Student: The target is a bacterial cupin domain-containing protein: MSFENKYEVTSFNADINEFKVQAIFNDSYSKEIQILMPKGSMMQEHSAPAPIIVQVLKGEIDFIIDNKANNLKEFDCIRVKANIAHSLIAKDNSIIRLSLFKNDTFSRVCSVKIKQ

The starting nanobody is: QVKLEESGGGLVQAGGSLRLSCAASERLSKRSAVAWFRQAPGAEREFVAVILWKAGIAYYADSVKGRFTISRDNAKVTVYLQMNNLKREDTAVYFCAVGSGVPHIYNAKSYDYWGQGTQVTVSS

Co-folded model of the target and the binder:
Amino acid sequence: MSFENKYEVTSFNADINEFKVQAIFNDSYSKEIQILMPKGSMMQEHSAPAPIIVQVLKGEIDFIIDNKANNLKEFDCIRVKANIAHSLIAKDNSIIRLSLFKNDTFSRVCSVKIKQ
Amino acid sequence: QVKLEESGGGLVQAGGSLRLSCAASERLSKRSAVAWFRQAPGAEREFVAVILWKAGIAYYADSVKGRFTISRDNAKVTVYLQMNNLKREDTAVYFCAVGSGVPHIYNAKSYDYWGQGTQVTVSS
Repeated sequence: MSFENKYEVTSFNADINEFKVQAIFNDSYSKEIQILMPKGSMMQEHSAPAPIIVQVLKGEIDFIIDNKANNLKEFDCIRVKANIAHSLIAKDNSIIRLSLFKNDTFSRVCSVKIKQ
Repeated sequence: QVKLEESGGGLVQAGGSLRLSCAASERLSKRSAVAWFRQAPGAEREFVAVILWKAGIAYYADSVKGRFTISRDNAKVTVYLQMNNLKREDTAVYFCAVGSGVPHIYNAKSYDYWGQGTQVTVSS
């Protein structure tokens, strides 16, 4: 039990200076991740062990599944089943909200940015 | 170690076309990106185009969109840059580069292996 207050107020807004993955909420109640993607940055092909939801809060990305680019602009959202391989490319400076479910972890997301 | 051999450069009149080729010495991984960069005399190296090896999806610098097309041939492990409607500002040495797990597709520092370059000269 990690979330003790009745509520928390926060923001997914940030300056986009470098590629960065930050947990905004990371406890037994929820896992909500902010990803800052400068224009041209890429998250290499990977999969999550549980479903995810990805929303573009600012900017524009290509979300690539099965060798097809799904172009997502500000406010656009994609929901992806567990174990589906995907990659991301920022076409503009972007702020991404990533929702994790079940036993998925913040540390798994951090490992995606490491070059193979 | 991947070795890259560029070819197809030369002298061409403005408005003309050239096709550059970049042959890789060995198969590329599914995480590979292959890019063209160019460098004019006295200028910094600049991004031109990239193709994601597995997906075949391409991205372009604004200055070449609609005029240049990057493509690949998996069997020949070769990347092509078709350059149409060439302008004098396209004059440069063109370099082929490949990286695996490229963190920034537009950044030259993200690419591990580079060709020797091929000169493209556009005359008026």

Tutor: Every structure and binding outcome here comes from computation, not experiment.

Student: Numbering each chain sequentially, binder K54 pairs with target E45 and touches N67, and H104 lies against target G40 and S41. Binder R31 grazes target Q44 and E45, and S110 grazes K115. Are R31Y, K54R, H104Q and S110D likely to make the binder stickier?

Tutor: No, likely less sticky. R54 keeps the salt bridge and Q104 hydrogen-bonds to target K39's backbone, but Y31 and D110 find no stable partner. Losing the N67 contact and binder V102's hydrogen bond to target Q44 may outweigh the gains.

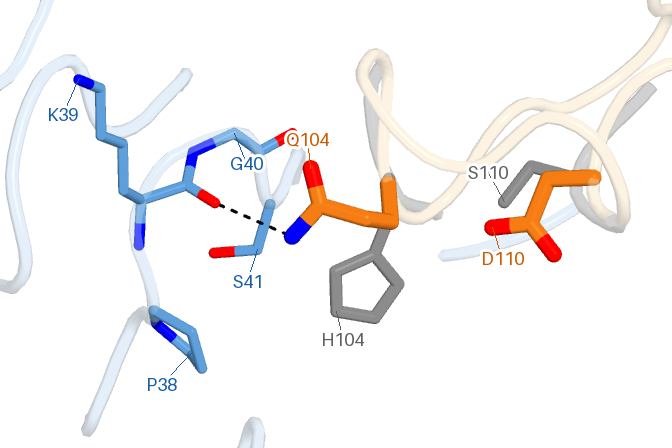
H104Q and S110D are shown with target P38 to S41, with old side chains gray, new ones orange and target residues blue. Each close-up shows one of several predicted models, with close polar atoms joined by dashes; only those that persist from model to model count as bonds in the text.

Student: Binder G101 brushes target Q44 and K115, while I105 bonds backbone to backbone with target G40 and touches I89. After G101M and I105Y, should the binder attach better?

Tutor: No, it is predicted to attach far less well. No reliable pose emerges, so crowding by the larger side chains is only a guess.

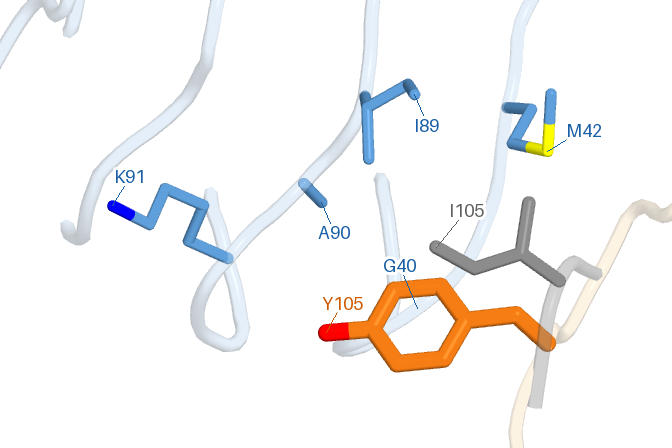
I105Y is shown with target G40, M42 and I89.

Student: Binder S100 skims target K115, and Y106 rests on target K39 and G40. What's the binding outcome of S100P with Y106L?

Tutor: A predicted reduction. P100's backbone bonds to target Q44, but L106 touches only G40, and binder D112 loses its salt bridge to K115. Rigid proline may reshape this loop, CDR3.

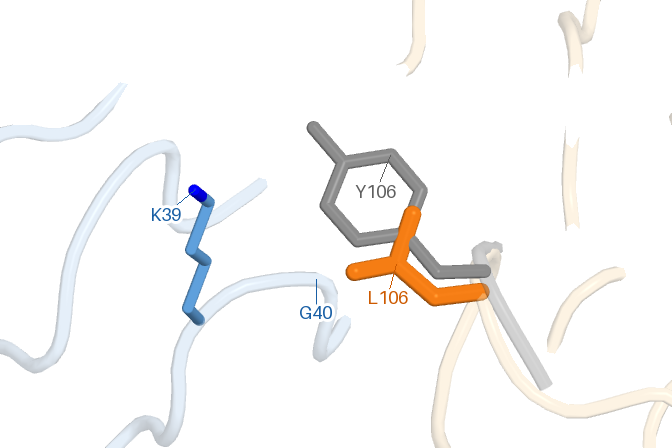
Y106L is shown with target K39 and G40.

Student: Binder Y59 hydrogen-bonds to target D62 and touches I89 and K91, while P103 bonds to target M42's backbone and touches K115. With H104 on target G40 and S41, and D112 paired with K115, is the Y59W, P103N, H104N, D112W mutant going to bind worse?

Tutor: Yes, far worse in the prediction, with no trustworthy pose. The tryptophans remove a hydroxyl and a charge that both had partners, which may matter, but no replacement can be singled out.

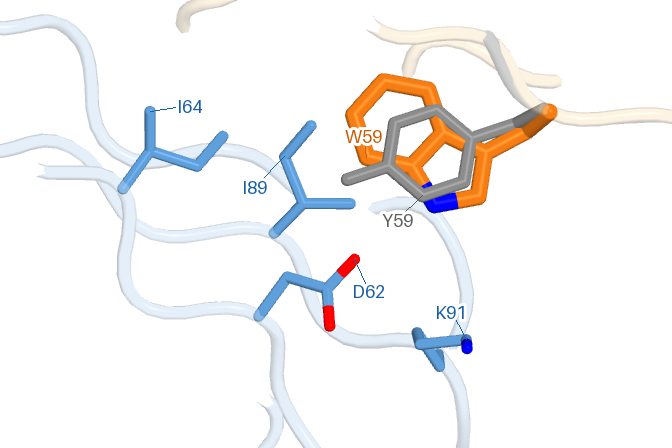
Y59W, laid onto the parent's pose, is shown with target D62, I64, I89 and K91.

Student: Predict the consequence for engagement of Y59F and Y106I, replacing the tyrosines at target D62 and at K39 and G40.

Tutor: Probably much weaker engagement. F59 touches target K39 and K91 but lacks the hydroxyl that bonded to target D62, and I106 hardly reaches K39. Binder D112's salt bridge also goes, so several anchors seem to loosen together.

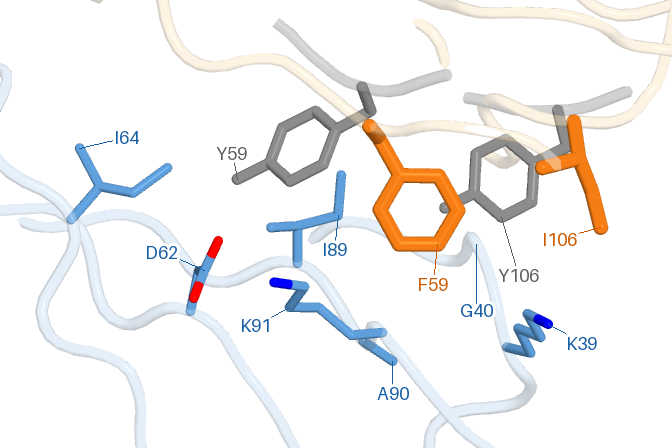
Y59F and Y106I are shown with target K39, G40, D62 and K91.

Student: Binder P103 and H104 lie along target G40 to M42, with P103 also touching K115. Do P103N and H104N alone leave the target bound more firmly than the parent does?

Tutor: Yes, more firmly, as modelled, and this mutant becomes the parent. N103 keeps the backbone bond to M42. N104 retains its packing and adds a hydrogen bond to target K39's backbone, plausibly because a short amide suits that exposed main chain.

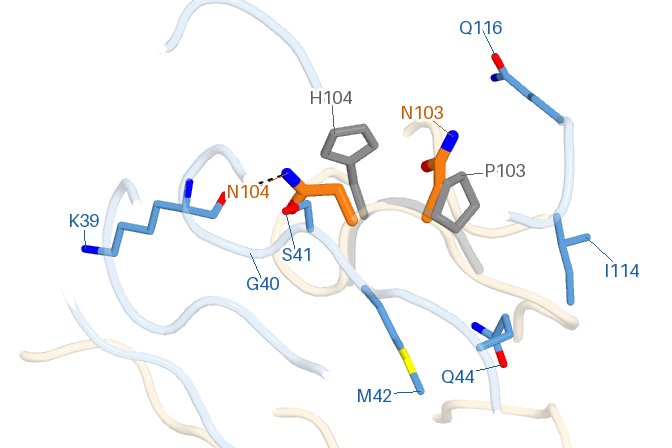
P103N and H104N are shown with target K39 to M42.

Student: Binder I57 touches target I64, K68 and A69, K54 pairs with target E45, and N104 and Y106 flank target K39 and G40. Are K54R, I57A, N104Q and Y106L likely to make it stickier?

Tutor: No, likely far less sticky. R54 and L106 keep their partners, but Q104 loses target S41 and A57 has no lasting contact. Alanine is probably too short to cover the nonpolar patch at I64 and A69.

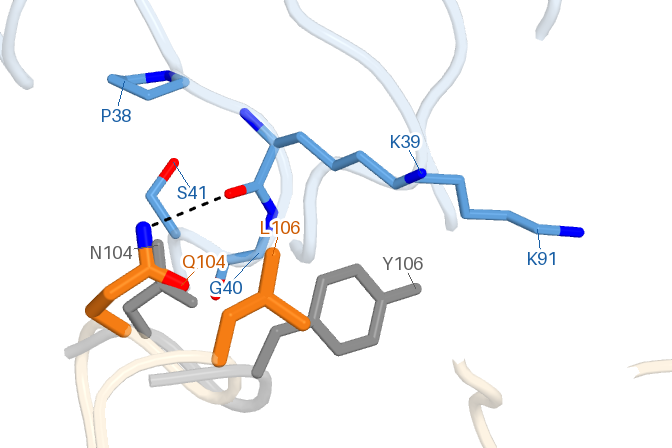
N104Q and Y106L are shown with target K39, G40 and S41.

Student: Binder Y106 covers target K39 and G40, and S110 now has no stable contact. After Y106L and S110D, does the binder attach better?

Tutor: Yes, it is expected to attach better, and both replacements carry forward. L106 keeps both contacts, and D110 just reaches target K115, whose positive charge may favor an acid nearby. Binder S100 and N103 gain hydrogen bonds to K115, and the binder's own D62 pairs with target K39. Both replacements appear in earlier losing mutants, so their company matters.

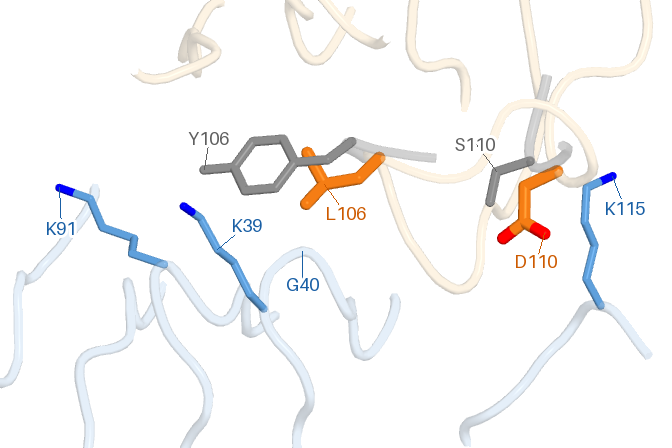
Y106L and S110D are shown with target K39, G40 and K115.

Student: Binder A55 touches target N67, Y59 bonds to target D62, S100 bonds to target K115, and L106 covers K39 and G40. Is the A55W, Y59I, S100D, L106F mutant going to bind worse?

Tutor: Yes, it is computed to be far worse. W55 spreads over target M42, I64, N67 and S87, and F106 keeps its contacts, but I59 and D100 lose those hydrogen bonds. The extra packing apparently cannot compensate.

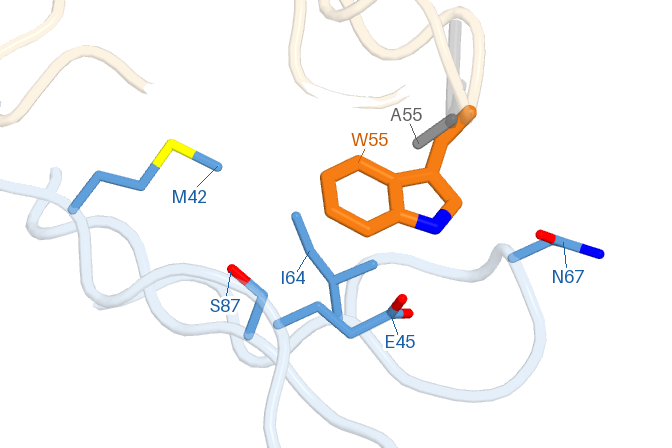
A55W is shown with target M42, I64, N67 and S87.

Student: Binder R31 now leans on target I114, while N104 holds target K39 to S41. What's the outcome of R31Q with N104R?

Tutor: A reduction in predicted binding. Q31 only brushes target Q44, and R104 turns to bond with target Q116's backbone. Arginine may be too long for the site asparagine occupies.

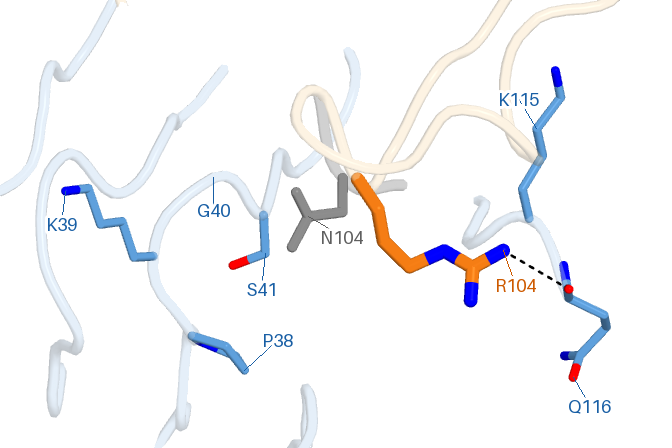
N104R is shown with target K39, G40, S41 and Q116.

Student: Binder Y59 meets target D62, I89 and K91, and L106 meets target K39 and G40. What do Y59Q and L106R mean for engagement?

Tutor: Probably weaker engagement. Q59 keeps only K91. R106 still packs in place but brings a positive charge beside K39, so repulsion may compound the loss of tyrosine's contacts.

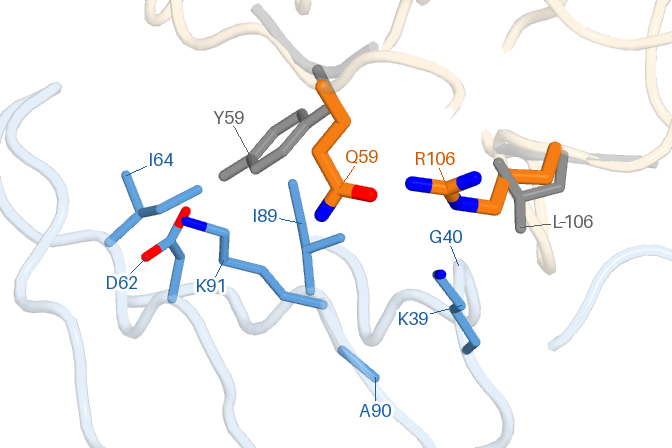
Y59Q and L106R are shown with target K39, D62, I89 and K91.

Student: Binder I57 sits on target I64 and A69, and S100's backbone bonds to target K115. I'm curious whether I57F and S100W hold the target more firmly.

Tutor: No, less firmly, by prediction. F57 adds target N67 and K68, and W100 keeps the backbone bond. Binder L52 loses target I89, but the contacts don't clearly explain the decline.

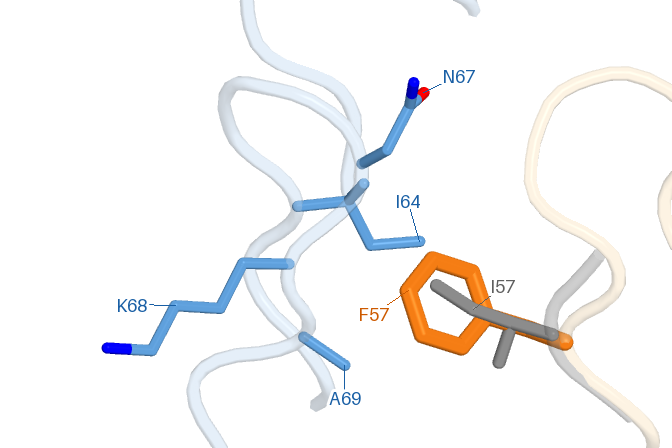
I57F is shown with target I64, N67, K68 and A69.

Student: Binder L106 rests against target K39 and G40, and D112 pairs with target K115. Are L106A and D112Y likely to make it stickier?

Tutor: No, likely less sticky. A106 loses its hold, and Y112 merely grazes target Q116. The salt bridge goes, along with the bonds from binder S100 and N103 to K115, suggesting that the acid helps organize this region.

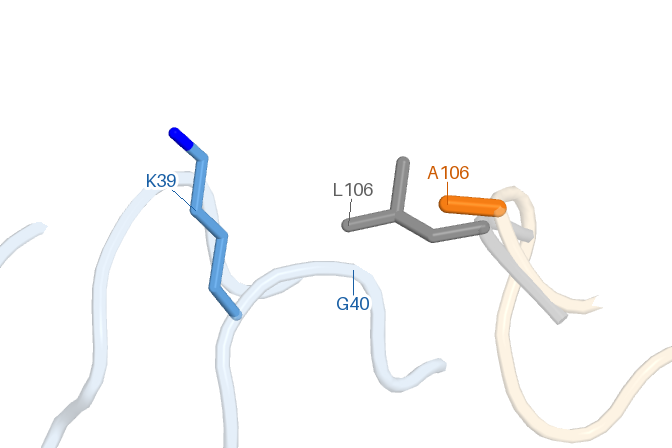
L106A is shown with target K39 and G40.

Student: Binder G101 skims target Q44 and K115, and V102's backbone bonds to Q44. After G101D and V102T, does the binder attach better?

Tutor: No, its modelled attachment is far poorer. D101 scarcely reaches target M42, T102 touches Q44 without the hydrogen bond, and binder S100 and D62 lose their links to target K115 and K39. Two polar replacements may unseat the loop.

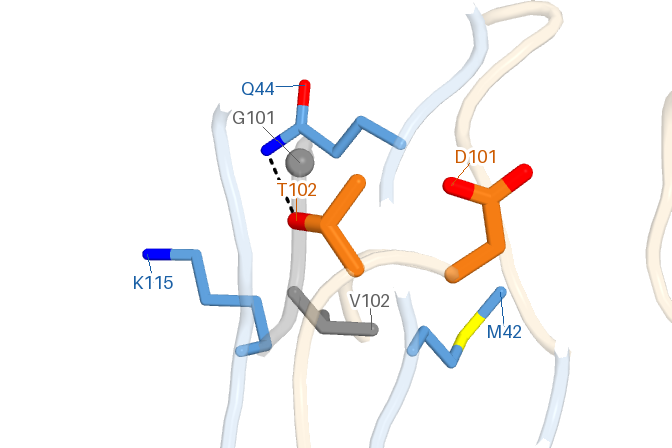
V102T and G101D are shown with target M42, Q44 and K115.

Student: Binder A33 and A108 lack stable contacts, G101 skims target Q44 and K115, and I105 holds target G40. Is the A33N, G101L, I105V, A108P mutant going to bind worse?

Tutor: No, it is predicted to bind better, and becomes the parent. L101 nestles against target Q44, K113, I114 and K115, while V105 keeps the G40 backbone bond and adds target M42 and I89. N33 only brushes M42, and P108 has no steady partner. Leucine plausibly fills space that glycine leaves empty, though no replacement is isolated.

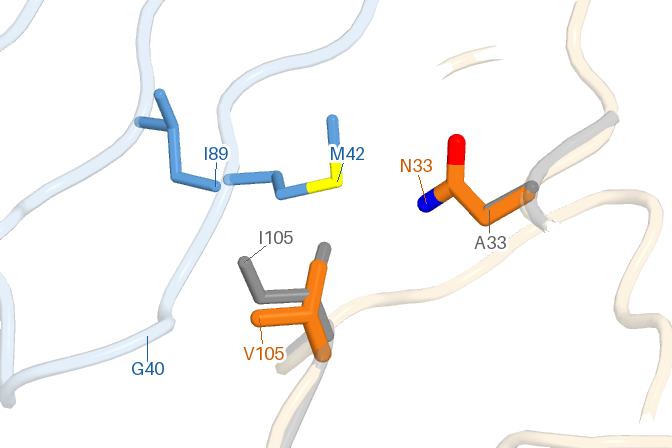
I105V and A33N are shown with target G40, M42 and I89.

Student: Binder I57 covers target I64 and A69, and L101 covers target Q44 and K113 to K115. Predict the consequence of I57A and L101K.

Tutor: Probably much weaker engagement. A57 again loses its patch, and K101 just grazes Q44. A lysine is presumably unwelcome beside two target lysines.

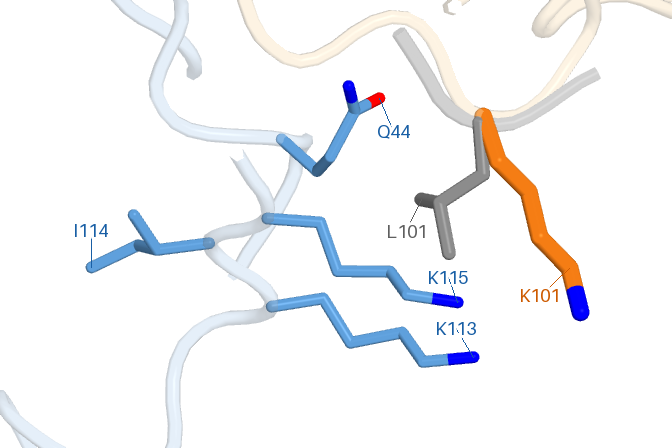
L101K is shown with target Q44, K113, I114 and K115.

Student: Binder N33 brushes target M42, and N103 bonds to the backbones of target M42 and K115. Do N33R and N103I leave the target more firmly bound?

Tutor: No, far less firmly, as computed. R33 gains packing on M42 and a bond to target Q44. I103 keeps the M42 bond but loses K115, probably for want of an amide, though the bulky arginine may share the blame.

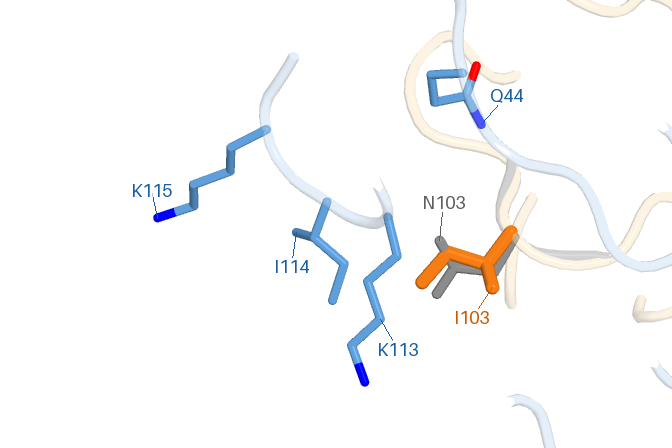
N103I is shown with target Q44 and K113 to K115.

Student: Which design comes out best?

Tutor: The one carrying A33N, G101L, P103N, H104N, I105V, Y106L, A108P and S110D, predicted to bind far better than the start, with a confidently modelled interface: QVKLEESGGGLVQAGGSLRLSCAASERLSKRSNVAWFRQAPGAEREFVAVILWKAGIAYYADSVKGRFTISRDNAKVTVYLQMNNLKREDTAVYFCAVGSLVNNVLNPKDYDYWGQGTQVTVSS

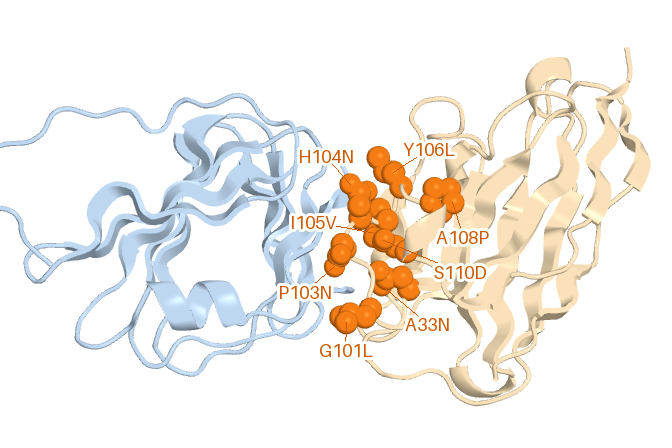
The final complex is shown with the target pale blue, the binder pale orange and changed side chains as orange spheres.

Student: What does this target want from a binder?

Tutor: The predictions favor a CDR3 whose backbone at 102, 103 and 105 bonds to target Q44, M42 and G40. Since replacements come in groups, side-chain preferences are inferences: asparagines at 103 and 104 for the target's backbone, leucines at 101 and 106 and valines at 102 and 105 for packing, and aspartates at 110 and 112 near target K115.

Elsewhere, they favor keeping binder Y59 with its hydroxyl on target D62, I57 on target I64 and A69, and K54 paired with target E45. They disfavor mutants that shrink 57 or 106 to alanine, lengthen 104, remove the tyrosine at 59 or the acid at 112, or put a positive charge at 106 or either charge at 101. Extra contacts from bulky rings are no assurance of better predicted binding.